# Fitting a helical minibinder to a MoaB/Mog domain

A phenylalanine on one of the target's strands lies within a largely hydrophobic site, bordered by helices and by charged side chains. The target is a MoaB/Mog domain-containing protein from a marine sediment metagenome, and the binder has 68 residues. All structures and outcomes here are computed predictions of the interface, not measurements.

Target: MKAEIISIGSEILRGQISDTNSNFIVKKLVELSIDVEHISAVSDNPESLLSTLKQALQRSDLIITTGGLGPTEDDITYQTITRALNLKLIKYPEAEKNLKRILKKINKRIFPSNLKQVYLPEGAKIIINQYGTAPAMILEKDNKIICSFPGVPPEI

Starting binder: MSEEEKEMNEEIDEMLEQFDKALEEGKAEEFIEEVLERIKKAKVKKQYIYLAIALLLRYIFLQRFRRR

Here is the predicted structure of the unmutated complex.
């Protein structure tokens, strides 16, 4: 099984932050004897990410993305995955429940941009982040496994 | 959703519940290493990759937010 990591974010490309989640994931995949043959960093530009995803889908069995799961317009990971795989974004009730719980606990109102975070690719297994609003996912399509991990959190 | 996907999703949820209990007991890293060792011995199968990924995701969430 061949794996590929795609780190998403202009901050990584500008050297402003390190992708420590990617490093941790690679170490664990190597321990499982899974071959990591490509590691890419790409900006949060939609066409750049789409091109990188299409290349990964042609050459890898396991594709792991890190970053691009937040509520902003630059957070494009899930919508770009659906474009690459010809899937729909659908609302997940468990993601919405967690979003409301988190925002209530910190006394913040729900903004429209937060609501995008509860839409993930159809067919995904959603992994709830108990401490944040952005869920992660595991998706199987066309004998490929695509997993989306959170990026580096902002500094304190 | 196929029956296989439903069974895999249930297995993931059960494993994550066990991880959460291990975390409350201060044994999260021991739990991860035990699961990964079992997966390694079982000659990596697709179902174990799903479990490993889900476990790593849950751990990353906890480590990133707990340190704040």
């Amino acid at each position: 099984m061949k794996a590929e990591i795609i780190s998403i974010g202009s901050e990584i490309l500008r050297g402003q932050i390190s992708d420590t989640n990617s490093n941790f994931i690679v170490k664990k995949l190597v321990e499982l004897s899974i071959d990591v043959e490509h590691i890419s960093a790409v900006s949060d530009n939609p066409e750049s990410l789409l091109s990188t995803l299409k290349q990964a889908l042609q050459r890898s069995d396991l594709i792991i993305t890190t970053g691009g799961l937040g509520p902003t317009e630059d957070d494009i990971t899930y919508q770009t995955i659906t474009r690459a795989l010809n899937l729909k974004l659908i609302k997940y009730p468990e993601a919405e429940k967690n979003l409301k719980r988190i925002l209530k606990k910190i006394n913040k109102r729900i903004f429209p941009s937060n609501l995008k975070q509860v839409y993930l690719p159809e067919g995904a297994k959603i992994i709830i982040n108990q401490y944040g609003t952005a869920p992660a996912m595991i998706l199987e399509k066309d004998n490929k496994i695509i997993c989306s991990f959170p990026g580096v959190p902002p500094e304190i | 959703m196929s029956e296989e996907e439903k069974e895999m999703n249930e297995e993931i949820d059960e494993m994550l519940e066990q991880f959460d209990k291990a975390l409350e007991e201060g044994k999260a890293e021991e739990f991860i290493e035990e699961v990964l060792e079992r997966i390694k011995k079982a000659k990596v199968k697709k179902q174990y990759i799903y479990l490993a990924i889900a476990l790593l995701l849950r751990y990353i969430f906890l480590q990133r937010f707990r340190r704040r």

The binder's third helix makes most of the starting contacts. Each step applies replacements to the current lead, the best binder so far, and is compared with it.

## Step 1: I49V and F61L

With I49V and F61L, predicted binding is improved. Binder Val49 keeps isoleucine's contact with target Met1 and adds Ile34 and Ile145. Binder Leu61 still rests on target Ile127, Asn129 and Pro150, but leaves Ile128. Smaller hydrophobic groups may let the helix settle more closely, though neither replacement is tested alone. Both enter the current lead.

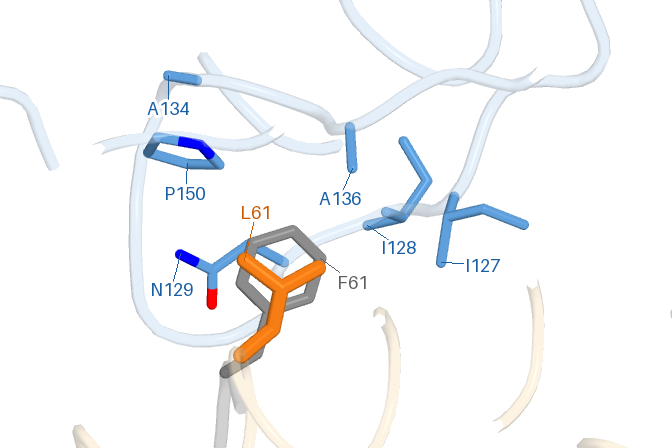
F61L beside target Ile127, Asn129 and Pro150, with the old side chain gray, the new one orange and target residues blue. These views use one predicted model apiece and draw its polar contacts as dashes; the discussion ignores those that don't recur across predictions.

## Step 2: Y59F and R64M

Y59F with R64M gives a poorer predicted binder. Binder residue 59 stays against target Phe24. Met64 reaches target Pro150, Gly151 and Pro153 but loses arginine's hydrogen bond to Asn21, which the added packing may not repay. The pair is dropped.

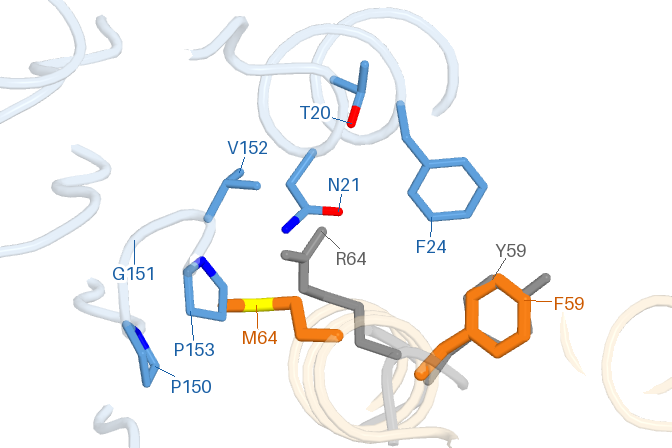
R64M and Y59F near target Asn21, Phe24 and Pro153.

## Step 3: I12V, I53V and L61K

Together, I12V, I53V and L61K are predicted to be very harmful. No reliable bound arrangement emerges, so the current lead stands. In that lead, binder Ile12 touches target Lys125, Ile53 meets Ile138 and Cys147, and Leu61 covers Ile127 and Pro150. Shortening the isoleucines while putting a charge on nonpolar surface plausibly undermines the fit.

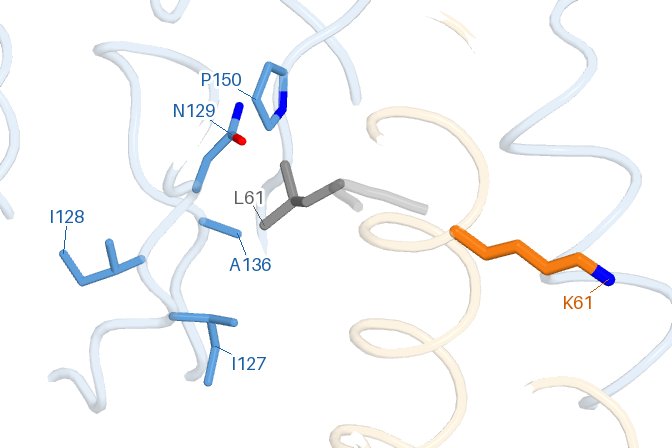
L61K, laid onto the earlier design's pose, near target Ile127, Asn129 and Pro150.

## Step 4: K46E and R64A

K46E and R64A are predicted to diminish binding. Binder Lys46 forms a salt bridge with target Glu140, whereas glutamate shares that residue's charge and only grazes Met1. Ala64 gives up the hydrogen bond to target Asn21. Either loss could matter, and neither replacement is kept.

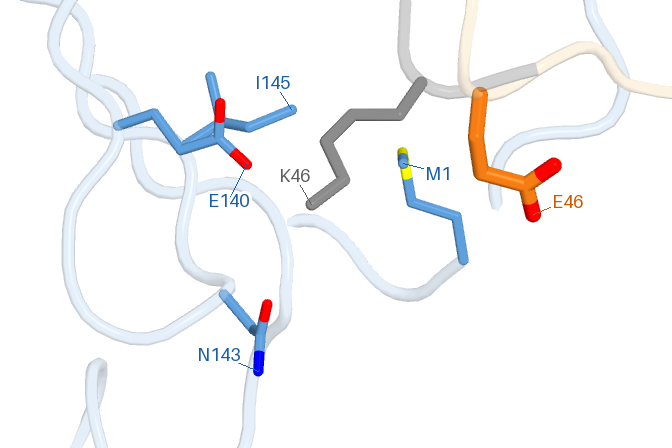
K46E near target Met1, Glu140 and Ile145.

## Step 5: V44L and R64N

The variant carrying V44L and R64N is a better predicted binder. In a binder loop, residue 44 moves from target Leu32 to Ile34. Asn64 preserves the hydrogen bond to target Asn21, adds one to the Gly151 backbone and touches Pro153. A short amide, able to donate and accept hydrogen bonds, seems suited to this polar edge. Both are carried forward.

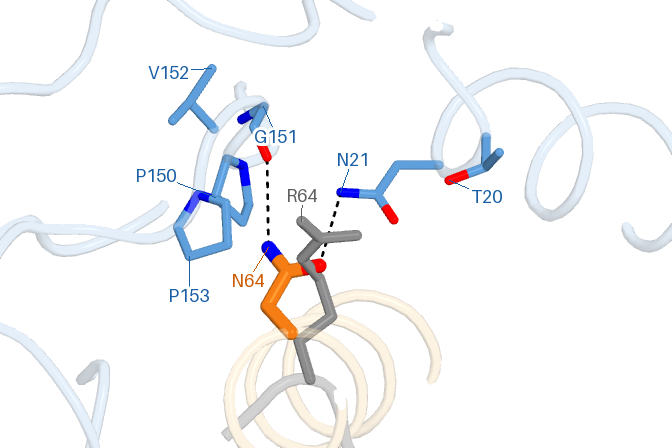
R64N beside target Asn21, Gly151 and Pro153.

## Step 6: K46R and N64V

After K46R and N64V, predicted binding is reduced. Binder Arg46 retains the salt bridge to target Glu140 and gains a hydrogen bond to the Asn143 backbone. Val64 keeps the contact with target Pro153 but cannot make asparagine's hydrogen bonds, making it the likelier cause. Both are discarded.

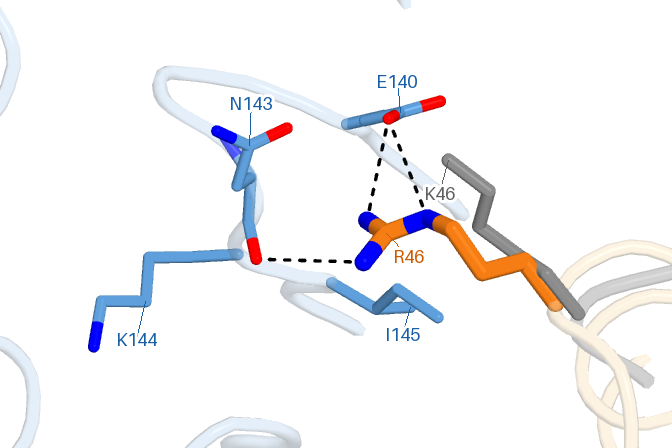
K46R near target Glu140, Asn143 and Ile145.

## Step 7: V49A and I53K

V49A with I53K makes a far poorer predicted binder. The model finds no convincing way to dock it, and it is set aside. In the current lead, binder Val49 touches target Met1, and Ile53 sits on Ile138, Cys147 and Phe149. Burying lysine's charge there would probably be costly, while alanine offers less packing surface.

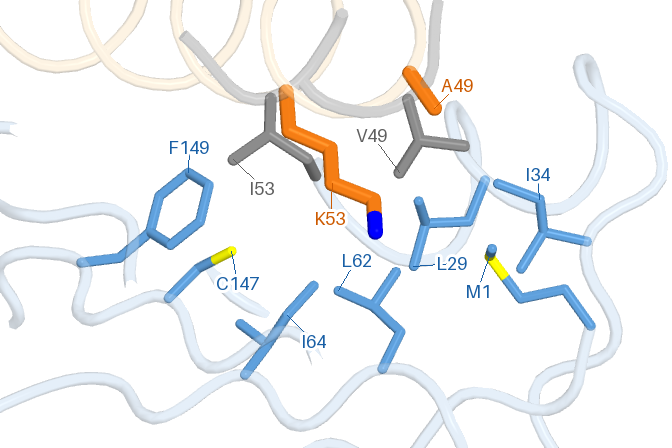
I53K and V49A, laid onto the earlier design's pose, near target Met1, Cys147 and Phe149.

## Step 8: I53L, L57G and R68S

I53L, L57G and R68S leave predicted binding essentially unchanged. Binder Leu53 holds target Ile138 and Cys147 while trading Phe149 for Leu62. Gly57 surrenders most of leucine's packing on target Ile127, Ala136, Ile138 and Phe149, and Ser68 loses a faint contact with Pro153. New contacts elsewhere, including binder Asp20's hydrogen bond to target Gln130, may compensate. The current lead stays.

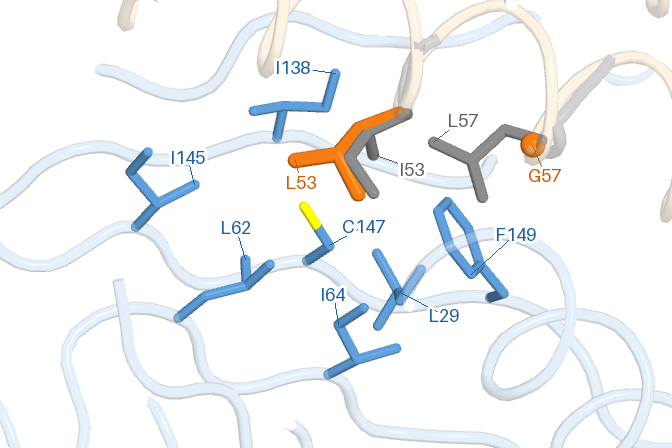
I53L and L57G near target Leu62, Ile138, Cys147 and Phe149.

## Step 9: V49I, L56W and R58N

V49I, L56W and R58N are predicted to diminish binding sharply. Binder Trp56 keeps target Phe149 but loses leucine's contacts with Phe24 and Lys28, suggesting that its rings are too bulky here. Ile49 leaves target Met1, and Asn58 loses arginine's slight touch on Ile128 and Gln130. None is retained.

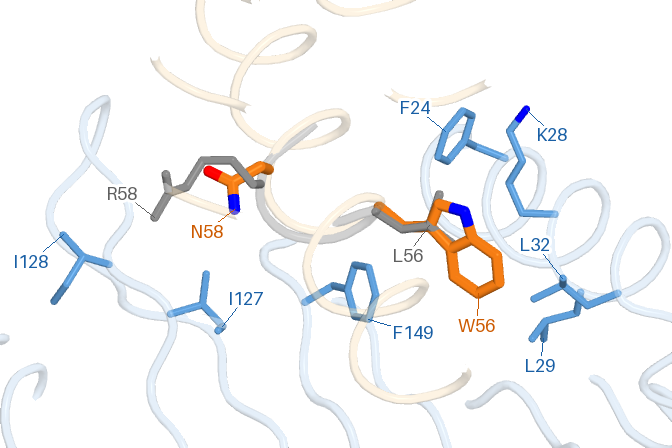
L56W and R58N near target Phe24, Lys28, Ile128 and Phe149.

## Step 10: V49R and Y50W

With V49R and Y50W, predicted binding is greatly reduced. Binder Arg49 still touches target Met1 but brings charge to a hydrophobic spot. Trp50 lies on target Ile138, Leu139 and Glu140 without tyrosine's hydrogen bond to Glu140. The binder shifts position, perhaps to accommodate the larger groups, and the pair is rejected.

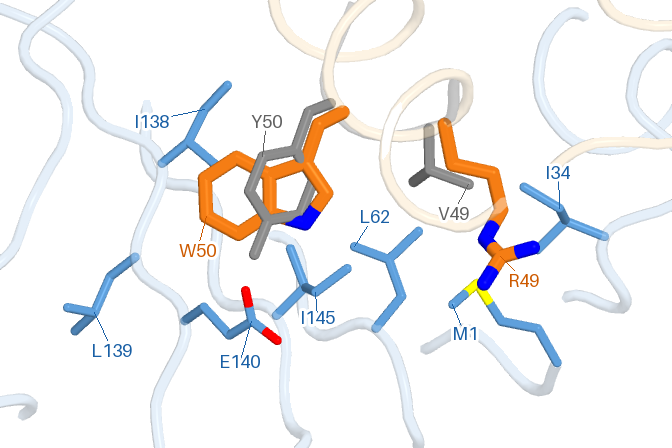
Y50W and V49R near target Met1, Ile138, Leu139 and Glu140.

## Step 11: L57H, Y59F and N64Q

The combination of L57H, Y59F and N64Q is predicted to be harmful. Binder His57 exchanges target Ile138 for Pro150 and sets a polar ring against Ala136 and Phe149, a likely mismatch. Phe59 remains on target Phe24. The longer Gln64 still bonds to target Asn21, but not to Gly151. The current lead is unaltered.

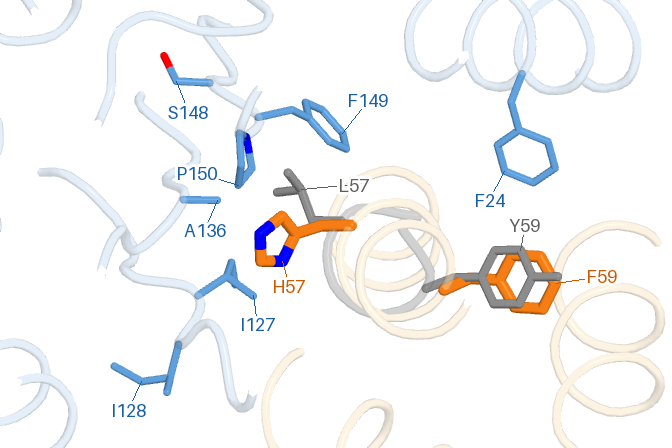
L57H and Y59F near target Phe24, Ala136, Phe149 and Pro150.

## Step 12: Y59V and R68H

Y59V and R68H yield a poorer predicted binder. Binder Val59 still touches target Phe24, and His68 meets Pro153 more fully than arginine does. These contacts do not explain the decline, although binder Ile53 also loses target Phe149. Neither replacement goes forward.

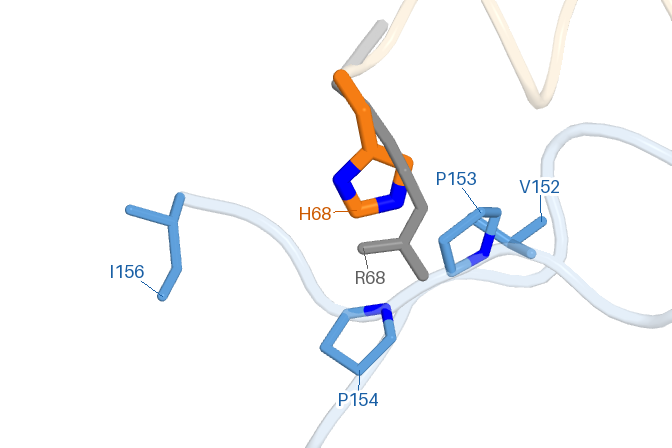
R68H beside target Val152, Pro153 and Ile156.

## Step 13: V49L and Y59K

For V49L with Y59K, predicted binding is reduced. The binder's contacts with target Met1 and Phe24, respectively, persist, so the cause is unclear. Elsewhere, binder Lys46 loses its packing on target Glu140 and Ile145, hinting at a less snug fit. The current lead is kept.

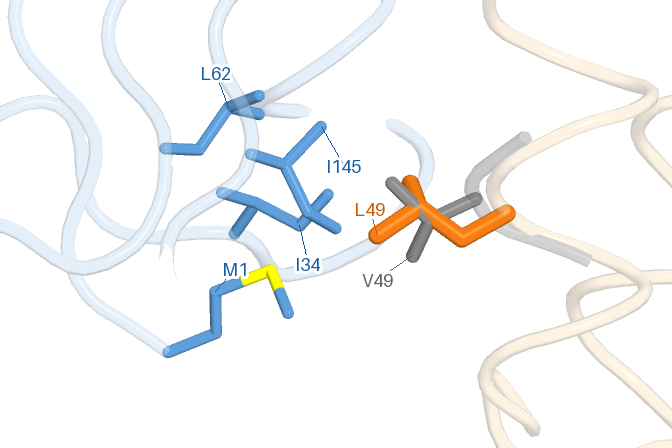
V49L near target Met1, Ile34 and Ile145.

## Step 14: Y50W and L62D

Y50W and L62D together are predicted to diminish binding. Binder Trp50 spreads onto target Ile138 and Leu139 but again lacks the hydrogen bond to Glu140. Asp62 puts a charge against target Tyr131, where leucine offers a nonpolar surface. Either could be responsible, and both are dropped.

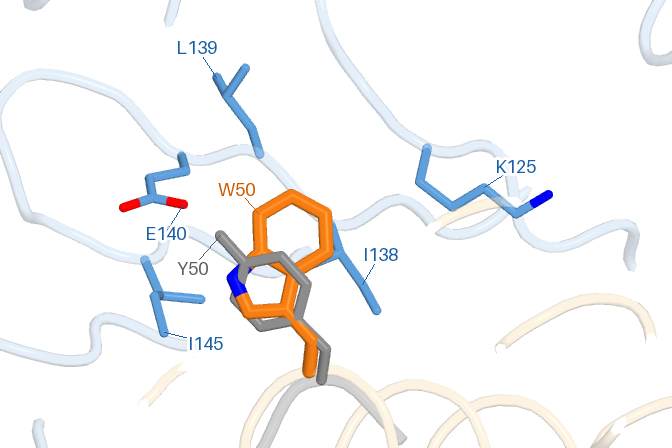
Y50W beside target Ile138, Leu139, Glu140 and Ile145.

## Step 15: L57F and I60L

L57F and I60L are predicted to boost binding. Binder Phe57 keeps target Ala136 and Phe149 while exchanging Ile127 and Ile138 for Cys147 and Ser148, so its ring may fill this hydrophobic floor better. Leu60 leaves target Pro150 but holds Asn21, Phe24, Ile25 and Phe149. The gain comes even though binder Asn64 loses its bond to target Gly151. Both replacements join the current lead.

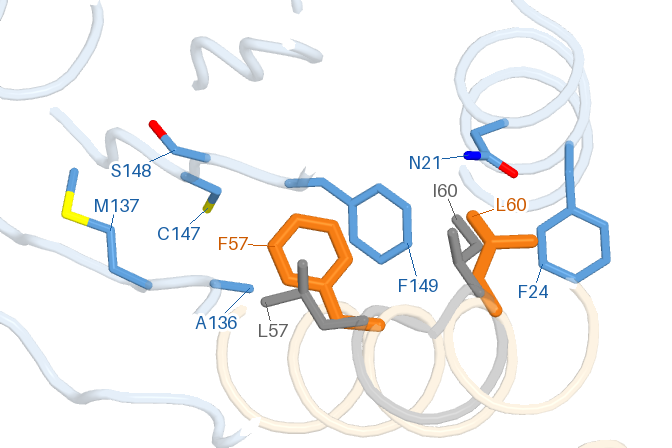
L57F and I60L near target Phe24, Ala136, Cys147 and Phe149.

## Step 16: E5Q, L56I and F65Y

E5Q, L56I and F65Y are jointly predicted to be helpful. Binder Gln5 brushes target Glu140, and removing a negative charge nearby may ease repulsion. Ile56 retains target Phe24 and Lys28, while Tyr65 stays on Tyr131. These modest changes do not single out a cause. All are adopted.

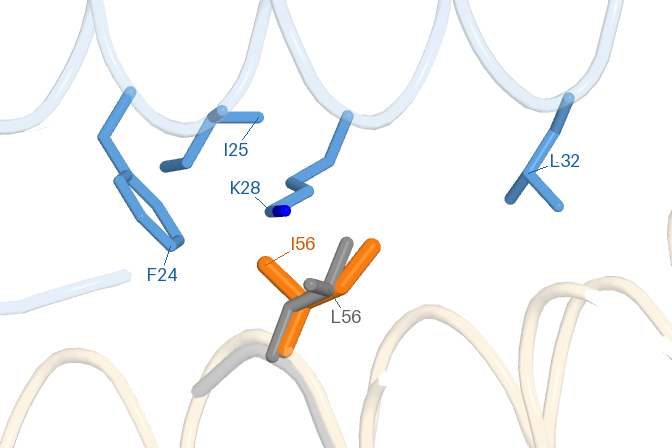
L56I beside target Phe24, Ile25 and Lys28.

## What this target wants

The best design comes from step 16. It is a far better predicted binder than the start, with a confidently modelled interface, and carries E5Q, V44L, I49V, L56I, L57F, I60L, F61L, R64N and F65Y.

Final binder: MSEEQKEMNEEIDEMLEQFDKALEEGKAEEFIEEVLERIKKAKLKKQYVYLAIALIFRYLLLQNYRRR

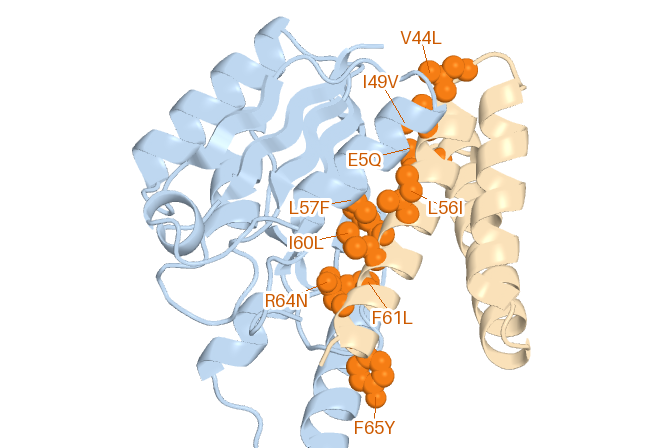
The final complex, with the target pale blue, the binder pale orange and side chains that differ from the start as orange spheres.

Because replacements come in groups, preferences at single positions are inferences. The predictions favor a hydrophobic face on the binder's third helix, with Phe57, Leu60 and Leu61 around target Phe149 and Ile53 on target Ile138 and Cys147. They also favor compact aliphatic groups at binder positions 49 and 56, and aromatic rings at 59 and 65 against target Phe24 and Tyr131.

At the rim, the predictions favor polar partners: binder Lys46 and Tyr50 for target Glu140, Asn64 for target Asn21, and Asp13 for target Lys125. They argue against charge at binder positions 49, 53, 61 and 62, tryptophan at 50 or 56, an acid at 46, and side chains at 64 that cannot hydrogen-bond.